The target is a glycosyltransferase subfamily 4-like N-terminal domain-containing protein from Bacteroidota, possibly just one domain of it: MNILITNIIIDNNSGTEMYVIELAIELKKRGHSVEVFTLNIGKSADLLRSHDINIVNRLKSLKKKPDIIHAHHNIVTALAANYFRNTPIVFFCT

The starting binder is a nanobody, numbered sequentially along its chain: EVQLVESGGGLVQAGGSLRLSCAASGFTSGGATMTWYRQAPGKEREWVAAIDDNGQIIYADSVKGRFTISRDNSKNTVYLQMNSLKPEDTAVYYCNVFIFGRIPGGLFYWGQGTQVTVSS

Co-folded model of the target and the binder:
């Protein structure tokens, strides 16, 4: 399954960033195709790349159309949902 | 029956300012993300600025420091203050609302757009 994870904008807190990274790695271990969209790609992206997980800051740079958007009630999810209008959204409360 | 009406567009010289408004009706703004998009002739529609129901705000890099998004919940209206306008800001500006719901993909509504033309 092609999964797009959207991240809240990184402006304050590494805890949220690490949650997204750990989730992406776990989903890839379970055999999914995983990509991450965020507006701010920082040093923590190296962990994603070391697990061959694509992280982008432009939606047109995604390699695959997602089957599902995994969202955390963040504003960038609206951008992704607008770009992939018919892709289902599943979100997690944290 | 959700309606979005943009206003405030026009012709302005480079370096000038405009304030766009997006008046929303037919829903409460709780749970909604309001986004300004723009589309120049022959180009893809691109997002510019967004504000969610918690007051979180994002800006595209091309407008950071020049544009300011704000919301007046008493009027159910979102504003885009555009300062230091450049010819490359010339576009039709659209208001979008995204309401996350139980249906797959959420709900999207668009306004008709308002033209902004920045002359050199």
């Amino acid at each position: 399954m092609n999964i797009l994870i959207t991240n809240i904008i990184i402006d304050n807190n590494s805890g949220t960033e690490m949650y997204v990274i750990e989730l992406a790695i776990e989903l890839k271990k379970r055999g999914h195709s995983v990509e991450v969209f965020t507006l701010n790609i920082g040093k923590s992206a190296d962990l994603l790349r070391s697990h061959d997980i694509n992280i982008v800051n432009r939606l047109k740079s995604l390699k695959k159309k997602p089957d599902i958007i995994h969202a955390h009630h963040n504003i960038v999810t609206a951008l992704a949902a607008n770009y992939f209008r018919n892709t289902p959204i599943v979100f997690f409360c944290t | 029956e959700v309606q979005l009406v943009e206003s405030g567009g026009g012709l302005v010289q480079a370096g000038g300012s405009l304030r766009l408004s997006c008046a929303a009706s037919g829903f409460t703004s709780g749970g909604a993300t309001m986004t300004w998009y723009r589309q120049a002739p022959g180009k893809e529609r691109e997002w510019v600025a967004a504000i969610d129901d918690n007051g979180q705000i994002i800006y595209a890099d091309s407008v950071k420091g020049r544009f300011t998004i704000s919301r007046d919940n008493s009027k159910n209206t979102v504003y885009l203050q555009m300062n230091s306008l450049k010819p490359e800001d010339t576009a039709v500006y659209y208001c979008n609302v995204f309401i996350f719901g139980r249906i797959p993909g959420g709900l999207f509504y668009w306004g008709q757009g308002t033209q902004v033309t920045v002359s050199s």

The site centers on a helical stretch of the target, where I75, A78, L79 and A81 offer a nonpolar surface and N82 a polar amide. The binder's T33 in CDR1 and A50, D52 and I58 in CDR2 gather around target I75, while framework W47 lies against target L39 and L79. Framework Y37 and CDR3 N96 hydrogen-bond to target N82. Also in CDR3, F98 and F108 cover the helix, and F100 and P104 reach target I89 and P88.

None of these binders has been made or tested; every structure and binding effect is a prediction.

Round 1 tries T35L/A50Y/F108Y, and predicted recognition of the target is much poorer. The variant has no reliable pose, so only the old contacts offer clues. Binder T35 grazes target L79, A50 sits against I75, and F108 covers A81 and N82. All three swaps add bulk and may crowd the helix. The starting design stays.

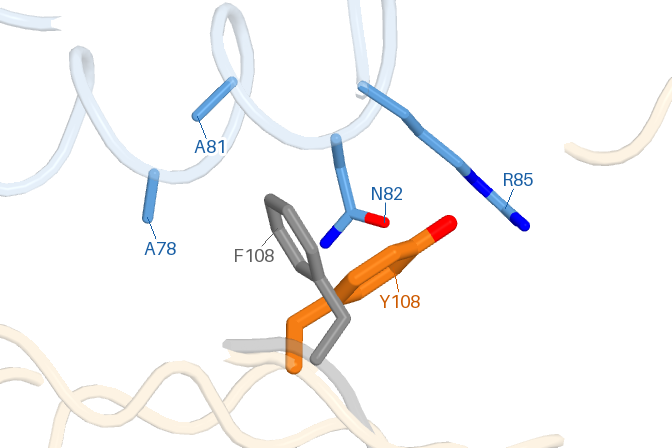
F108Y, laid onto the earlier pose near target A81 and N82, with the old side chain gray, the new one orange and target residues blue. Dashes in these pictures mark polar contacts in a single prediction; some don't hold up in repeat predictions, and the text doesn't count them.

With N96F/F100Y/G105L in place in round 2, predicted binding falls sharply, and the modelled placement is uncertain. Phenylalanine cannot make the hydrogen bond from binder position 96 to target N82, which is one plausible cause. The leucine also replaces a flexible glycine lying close to target T87, P88 and I89.

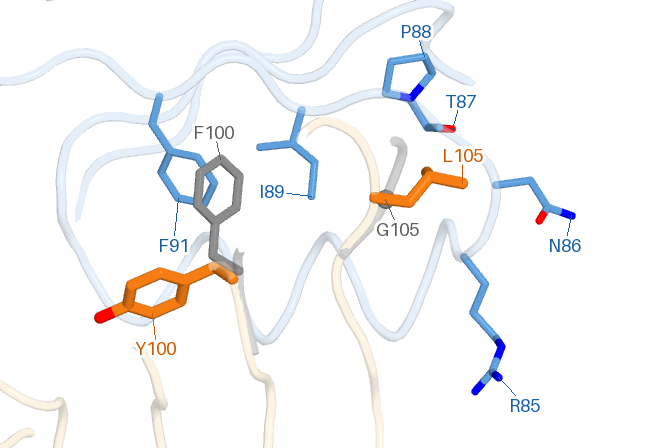
G105L and F100Y beside target T87, P88, I89 and F91.

In round 3, it would seem that T33W/P104V/G106I leaves predicted affinity far lower. No convincing complex emerges. Binder T33 fits against target I75 and A78, where tryptophan may be too large, while the other swaps alter CDR3's backbone preferences by removing a proline and a glycine.

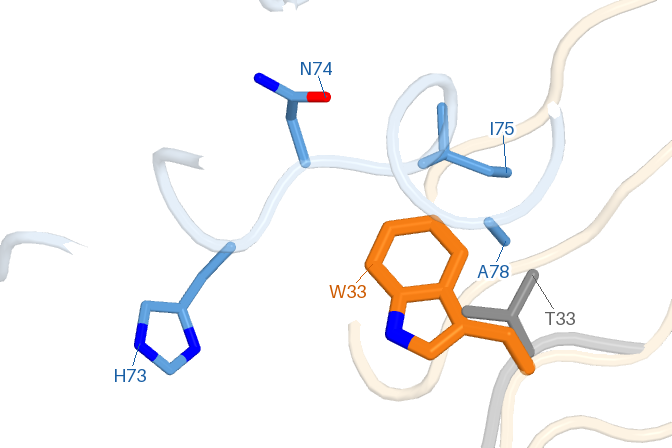
T33W, laid onto the earlier pose near target I75 and A78.

Round 4 brings T33S/A50L/G106Y, and the modelled interaction suffers badly, again without a dependable pose. Serine removes a methyl group from the binder's contact with target I75 and A78, and leucine adds bulk against I75. Binder G106 has no regular partner to lose. The blame cannot be assigned to any one swap.

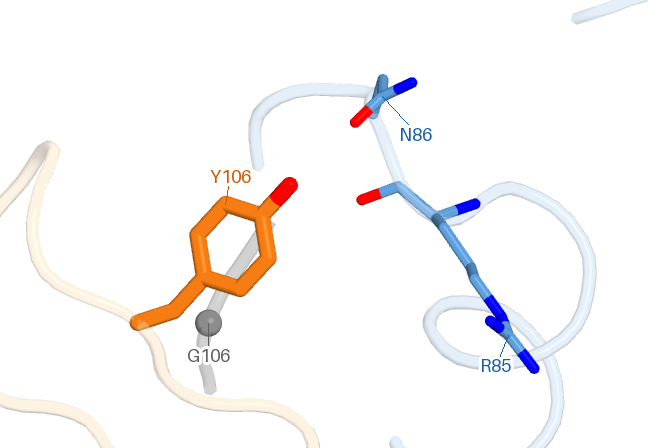
G106Y, laid onto the earlier pose near target R85 and N86.

Round 5 puts I58L/F100L/G105T on the binder, and predicted affinity roughly matches the best design so far. Binder L58 keeps target I75 but trades L39 and L79 for I8. L100 touches target I89 and F91, and T105 settles against N86, T87 and P88. Hydrogen bonds appear from binder D52 to target N74 and between the backbones of binder P104 and target I89. Gains and losses seem to cancel, and the swaps are not kept.

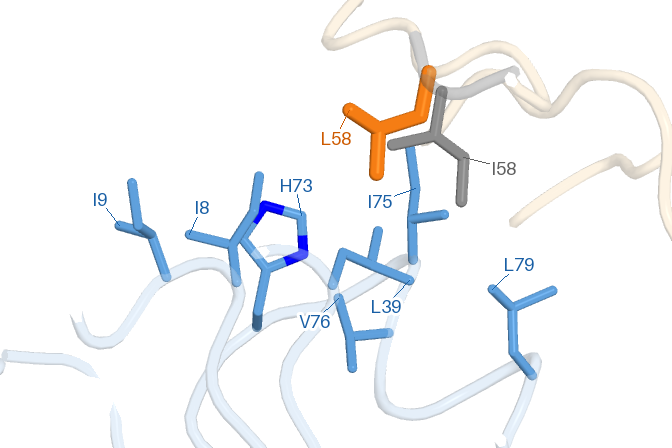
I58L among target I8, L39, I75 and L79.

In round 6's A50I/Q56Y/G106F variant, predicted recognition is far poorer and the pose unresolved. Binder Q56, which only brushes target I8 and I75, becomes a large ring, as does G106. Every variant that enlarges binder A50 has now fared badly, suggesting little room beside target I75, although that swap never comes alone.

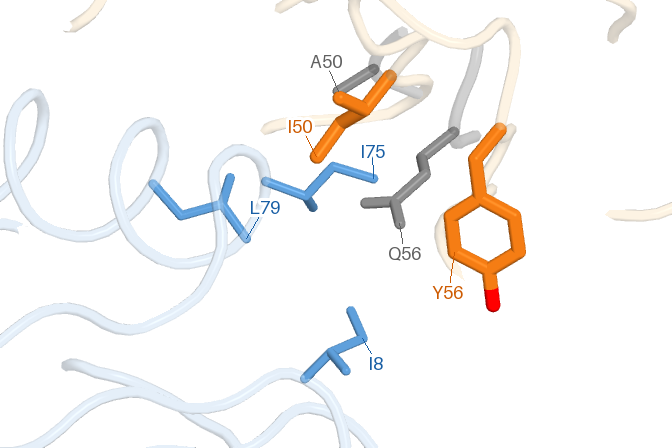
Q56Y and A50I near target I8, I75 and L79.

With I103R/G106Y/F108N in place in round 7, predicted binding rises. Binder Y106 now rests on target I89, where glycine made no lasting contact. N108 exchanges phenylalanine's packing for a hydrogen bond to target N82, a natural pairing of amides. Position 103 has no stable partner before or after. Binder F100 gains target H73, while P104 leaves P88. G106Y also appeared in round 4, so its company evidently matters. All three swaps are carried forward.

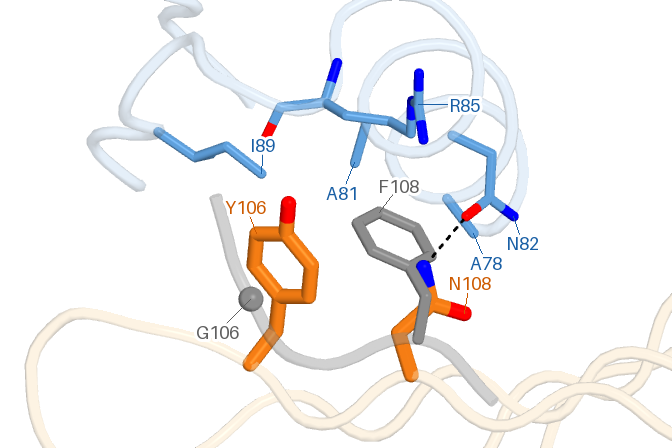
F108N and G106Y near target A81, N82 and I89.

In round 8, D52Y/N96Q/F100A appears to leave predicted affinity much lower, with no trustworthy pose. Alanine removes the binder ring that now lies against target H73, T77 and F91. Glutamine keeps an amide at position 96 but may hold it too far out for target N82, and Y52 adds bulk near target I75.

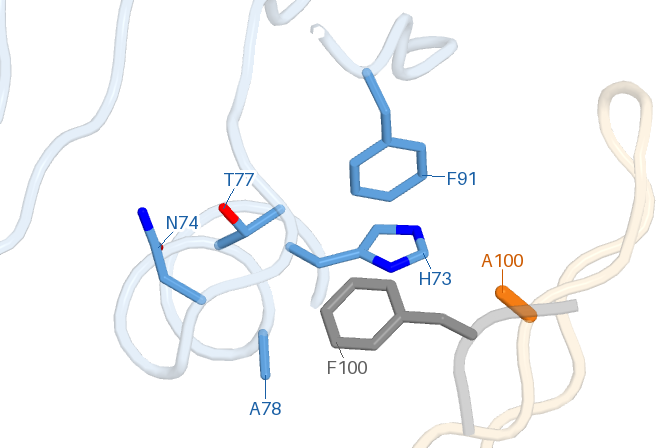
F100A, laid onto the earlier pose near target H73, T77 and F91.

Round 9 tries N96L/F98Y/F100R, and the computed interaction suffers greatly. The binder shifts position. Its Y98 spreads onto target T77, I89 and F91, its R100 hydrogen-bonds to N74, and its Q56 bonds to H73. However, L96 can only lean on target N82, binder N108 also loses its bond there, and binder I58 leaves target L79. The new contacts apparently cannot make up for a poorly satisfied N82.

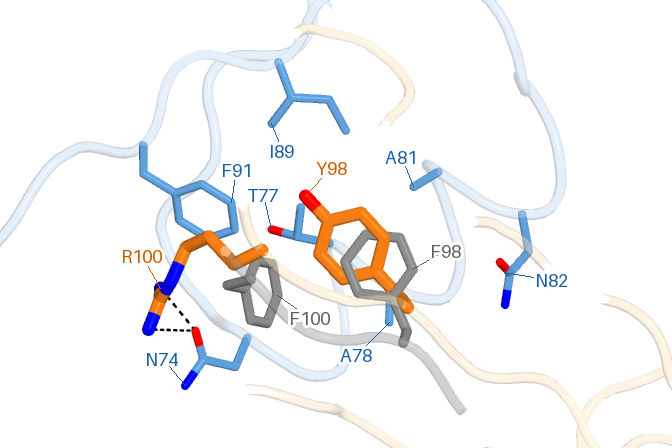
F98Y and F100R with target N74, A78, A81 and F91.

Round 10 puts T33M/N96S/N108S on the binder; predicted affinity drops far below the best design so far, and no pose is well supported. Both replaced asparagines hydrogen-bond to target N82, and serine, though polar, may be too short to stand in. Methionine also needs more room against target I75 and A78.

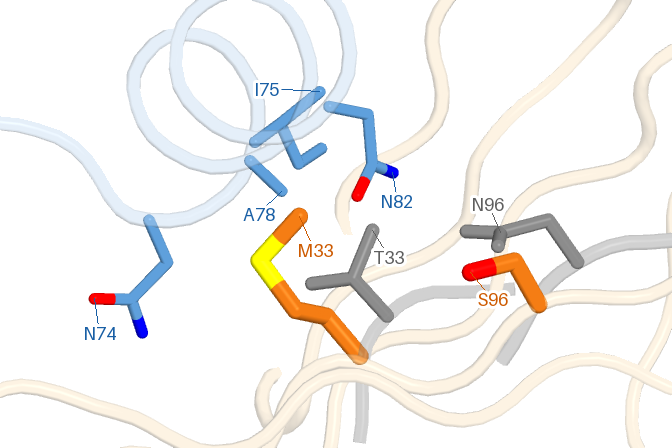
T33M and N96S near target I75, A78 and N82.

In the I51R/N96T/N108K variant of round 11, predicted recognition is much poorer, without a settled pose. The same binder partners of target N82 change, this time to a short branched residue and a long charged one. Polarity alone seems insufficient, though putting arginine at binder position 51, which only skims target I75, could also contribute.

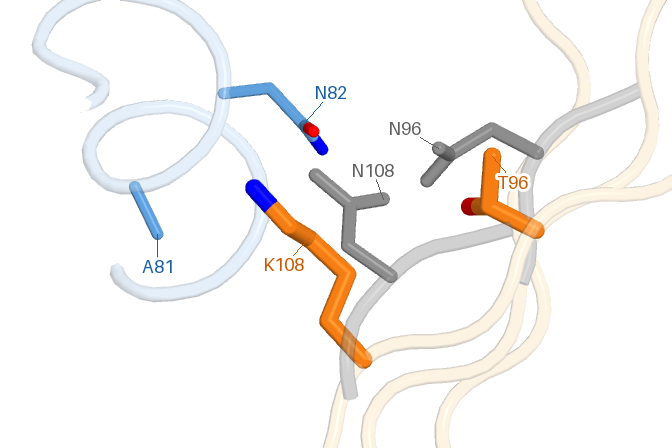
N108K and N96T beside target A81 and N82.

With D52E/I58L/F100I in place in round 12, predicted binding falls. The longer binder E52 reaches the backbone of target N74 and lies against I75. Yet L58 gives up target I75 and L79, and binder W47 loses target L39. I100 keeps target F91 and trades H73 and T77 for N74. Thinner nonpolar packing may outweigh the new hydrogen bond.

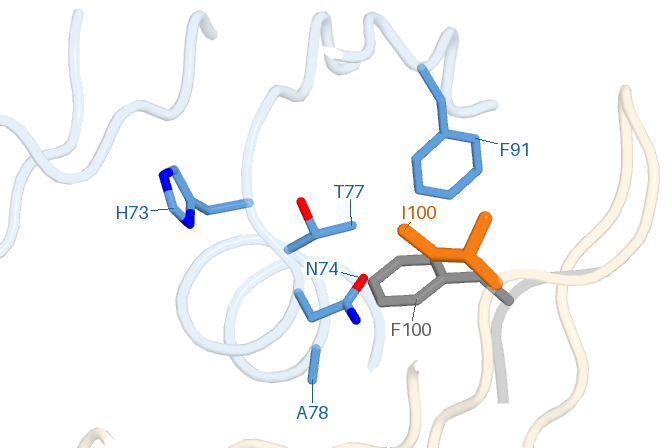
F100I among target H73, N74, T77 and F91.

In round 13, it would seem that G30S/F100R/P104T leaves predicted affinity far higher. Binder R100 hydrogen-bonds to target N74 while lying against F91, which suits a side chain with a nonpolar stem and a polar tip. T104 lightly touches target I89 and F91, and S30 makes no lasting contact. Binder Q56 bonds to target H73 and joins D52 on I75, as A50 lets go. Unlike in round 9, the arginine arrives with binder N96 and F98 intact, which may explain the difference. This becomes the best design so far.

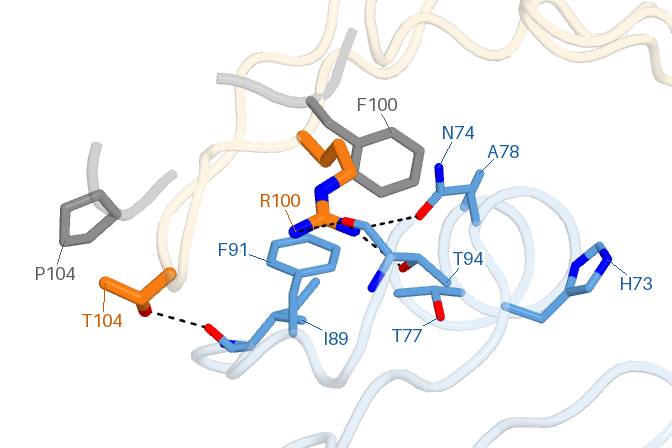
F100R and P104T near target N74, I89 and F91.

Round 14 brings F98P/R100K/R102T, and the modelled interaction suffers heavily, with no credible pose. Proline constrains CDR3 and removes the ring that spans target A78, A81, I89 and F91. Lysine keeps the charge at binder position 100 but lacks arginine's broad hydrogen-bonding head. Binder R102 has only a glancing contact with target F91 to lose.

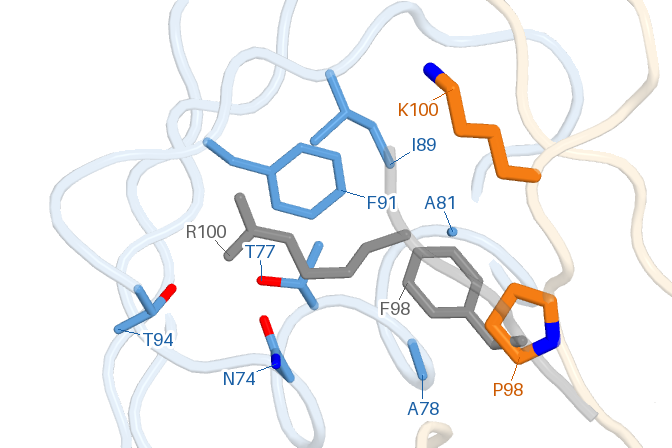
F98P and R100K, laid onto the earlier pose near target N74, A78, A81 and F91.

Round 15 puts I58A/R100I/G105R on the binder, and predicted affinity decreases relative to the best design so far. Binder I100 still touches target N74 and F91 but cannot hydrogen-bond through its side chain. A58 no longer reaches target L39, and R105 merely grazes F91. Either the lost bond or the lost packing could account for the decline.

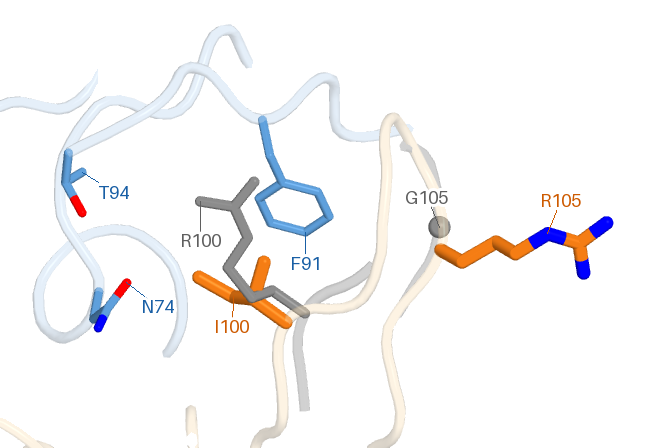
R100I and G105R near target N74 and F91.

In round 16's I51F/R102M/Y106F variant, predicted recognition is poorer. Binder F106 keeps target I89 but loses A81, F51 drifts from target I75, and M102 brushes F91 much as arginine did. The tyrosine hydroxyl may help seat its ring, but these small changes do not clearly explain the result.

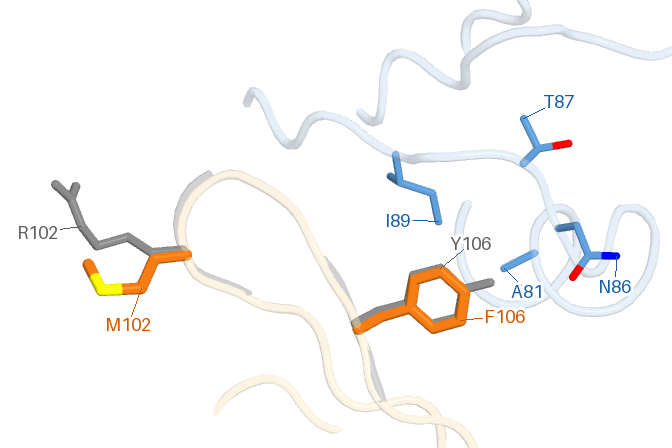
Y106F and R102M, with target A81, T87 and I89.

With G31R/R100I/T104A in place in round 17, predicted binding falls steeply. Isoleucine again forfeits the bond to target N74, binder A104 only skims I89, and R31 finds no regular partner. A backbone hydrogen bond between binder R103 and target F91 also disappears, suggesting that CDR3 loosens along the target's strand.

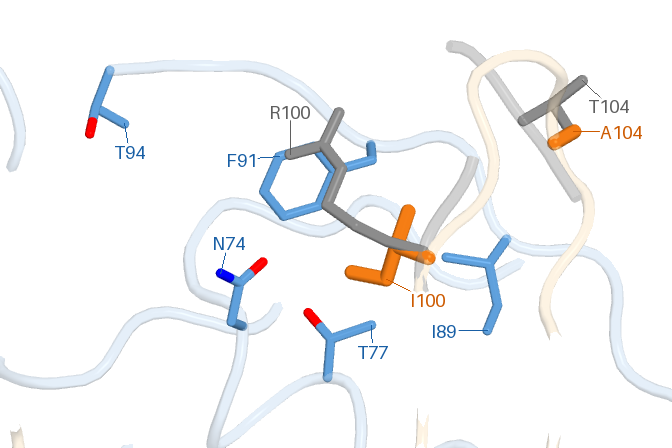
R100I and T104A near target N74, I89 and F91.

In round 18, I58A/R100P/T104V appears to leave predicted affinity lower. Binder V104 gains target V90, but P100 retains only F91 and A58 loses L39. Binder Q56 also leaves target H73 and I75. Every variant that replaces R100 has fared worse, which supports a role for its bond to target N74 without isolating it.

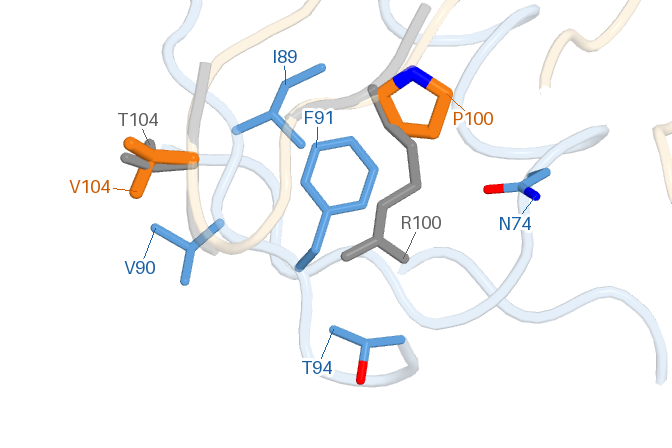
R100P and T104V near target N74, V90 and F91.

Round 19 tries Q56E/I57T/N96D, and the computed interaction benefits. Binder E56 keeps the bond to target H73 and the contact with I75, which T57 still only grazes. D96 preserves the bond to target N82, probably because aspartate, unlike the earlier replacements, shares both asparagine's shape and its ability to accept hydrogen bonds. Binder Y37 and N108 lose their bonds to N82, but Y106 gains one to the backbone of target T87, and framework W110 meets target R85. The added negative charge may suit this neighborhood, though no swap can be credited alone. All three are kept.

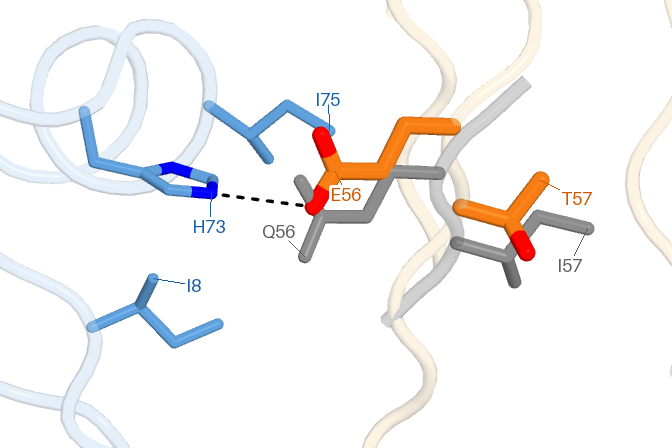
Q56E and I57T near target I8, H73 and I75.

This design is the best overall, with a confidently modelled interface and predicted binding far better than the start. It carries G30S/Q56E/I57T/N96D/F100R/I103R/P104T/G106Y/F108N: EVQLVESGGGLVQAGGSLRLSCAASGFTSSGATMTWYRQAPGKEREWVAAIDDNGETIYADSVKGRFTISRDNSKNTVYLQMNSLKPEDTAVYYCDVFIRGRRTGYLNYWGQGTQVTVSS

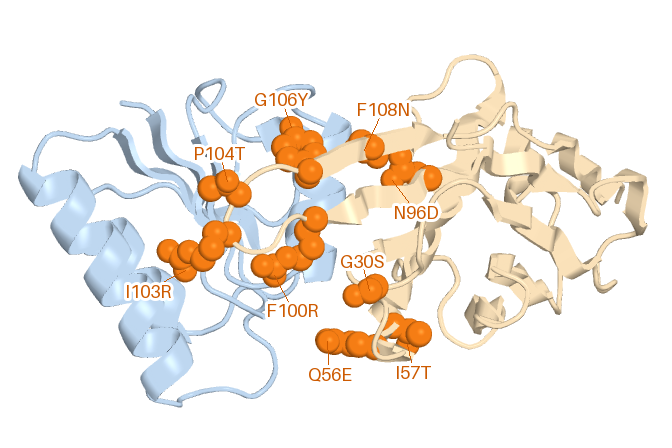
The final complex, with the target pale blue, the binder pale orange and the changed side chains as orange spheres.

The predictions favor a binder that covers the target's nonpolar helix face and supplies well-fitted polar partners around it. Target I75, A78 and L79 suit the binder's compact T33 and nonpolar W47 and I58, with a small residue at position 50. Target N82 is best served by asparagine or aspartate at binder position 96, joined in the final model by a bond from framework R45. At the other end of the helix, glutamine or glutamate at binder position 56 pairs with target H73.

In CDR3, the models favor an aromatic ring at 98 to bridge helix and strand, and arginine at 100 to bond with target N74 and the C93 backbone while resting on F91. Tyrosine at 106 covers target A81 and I89 and bonds to the T87 backbone. Between them, the binder's R103 backbone pairs with target F91, and T104 lies against V90.

Since the swaps always come in groups, the warnings are inferences. The predictions disfavor added bulk at binder positions 33 and 50, alanine at 58, a differently shaped or nonpolar residue at 96, and the loss of the ring at 98 or the arginine at 100.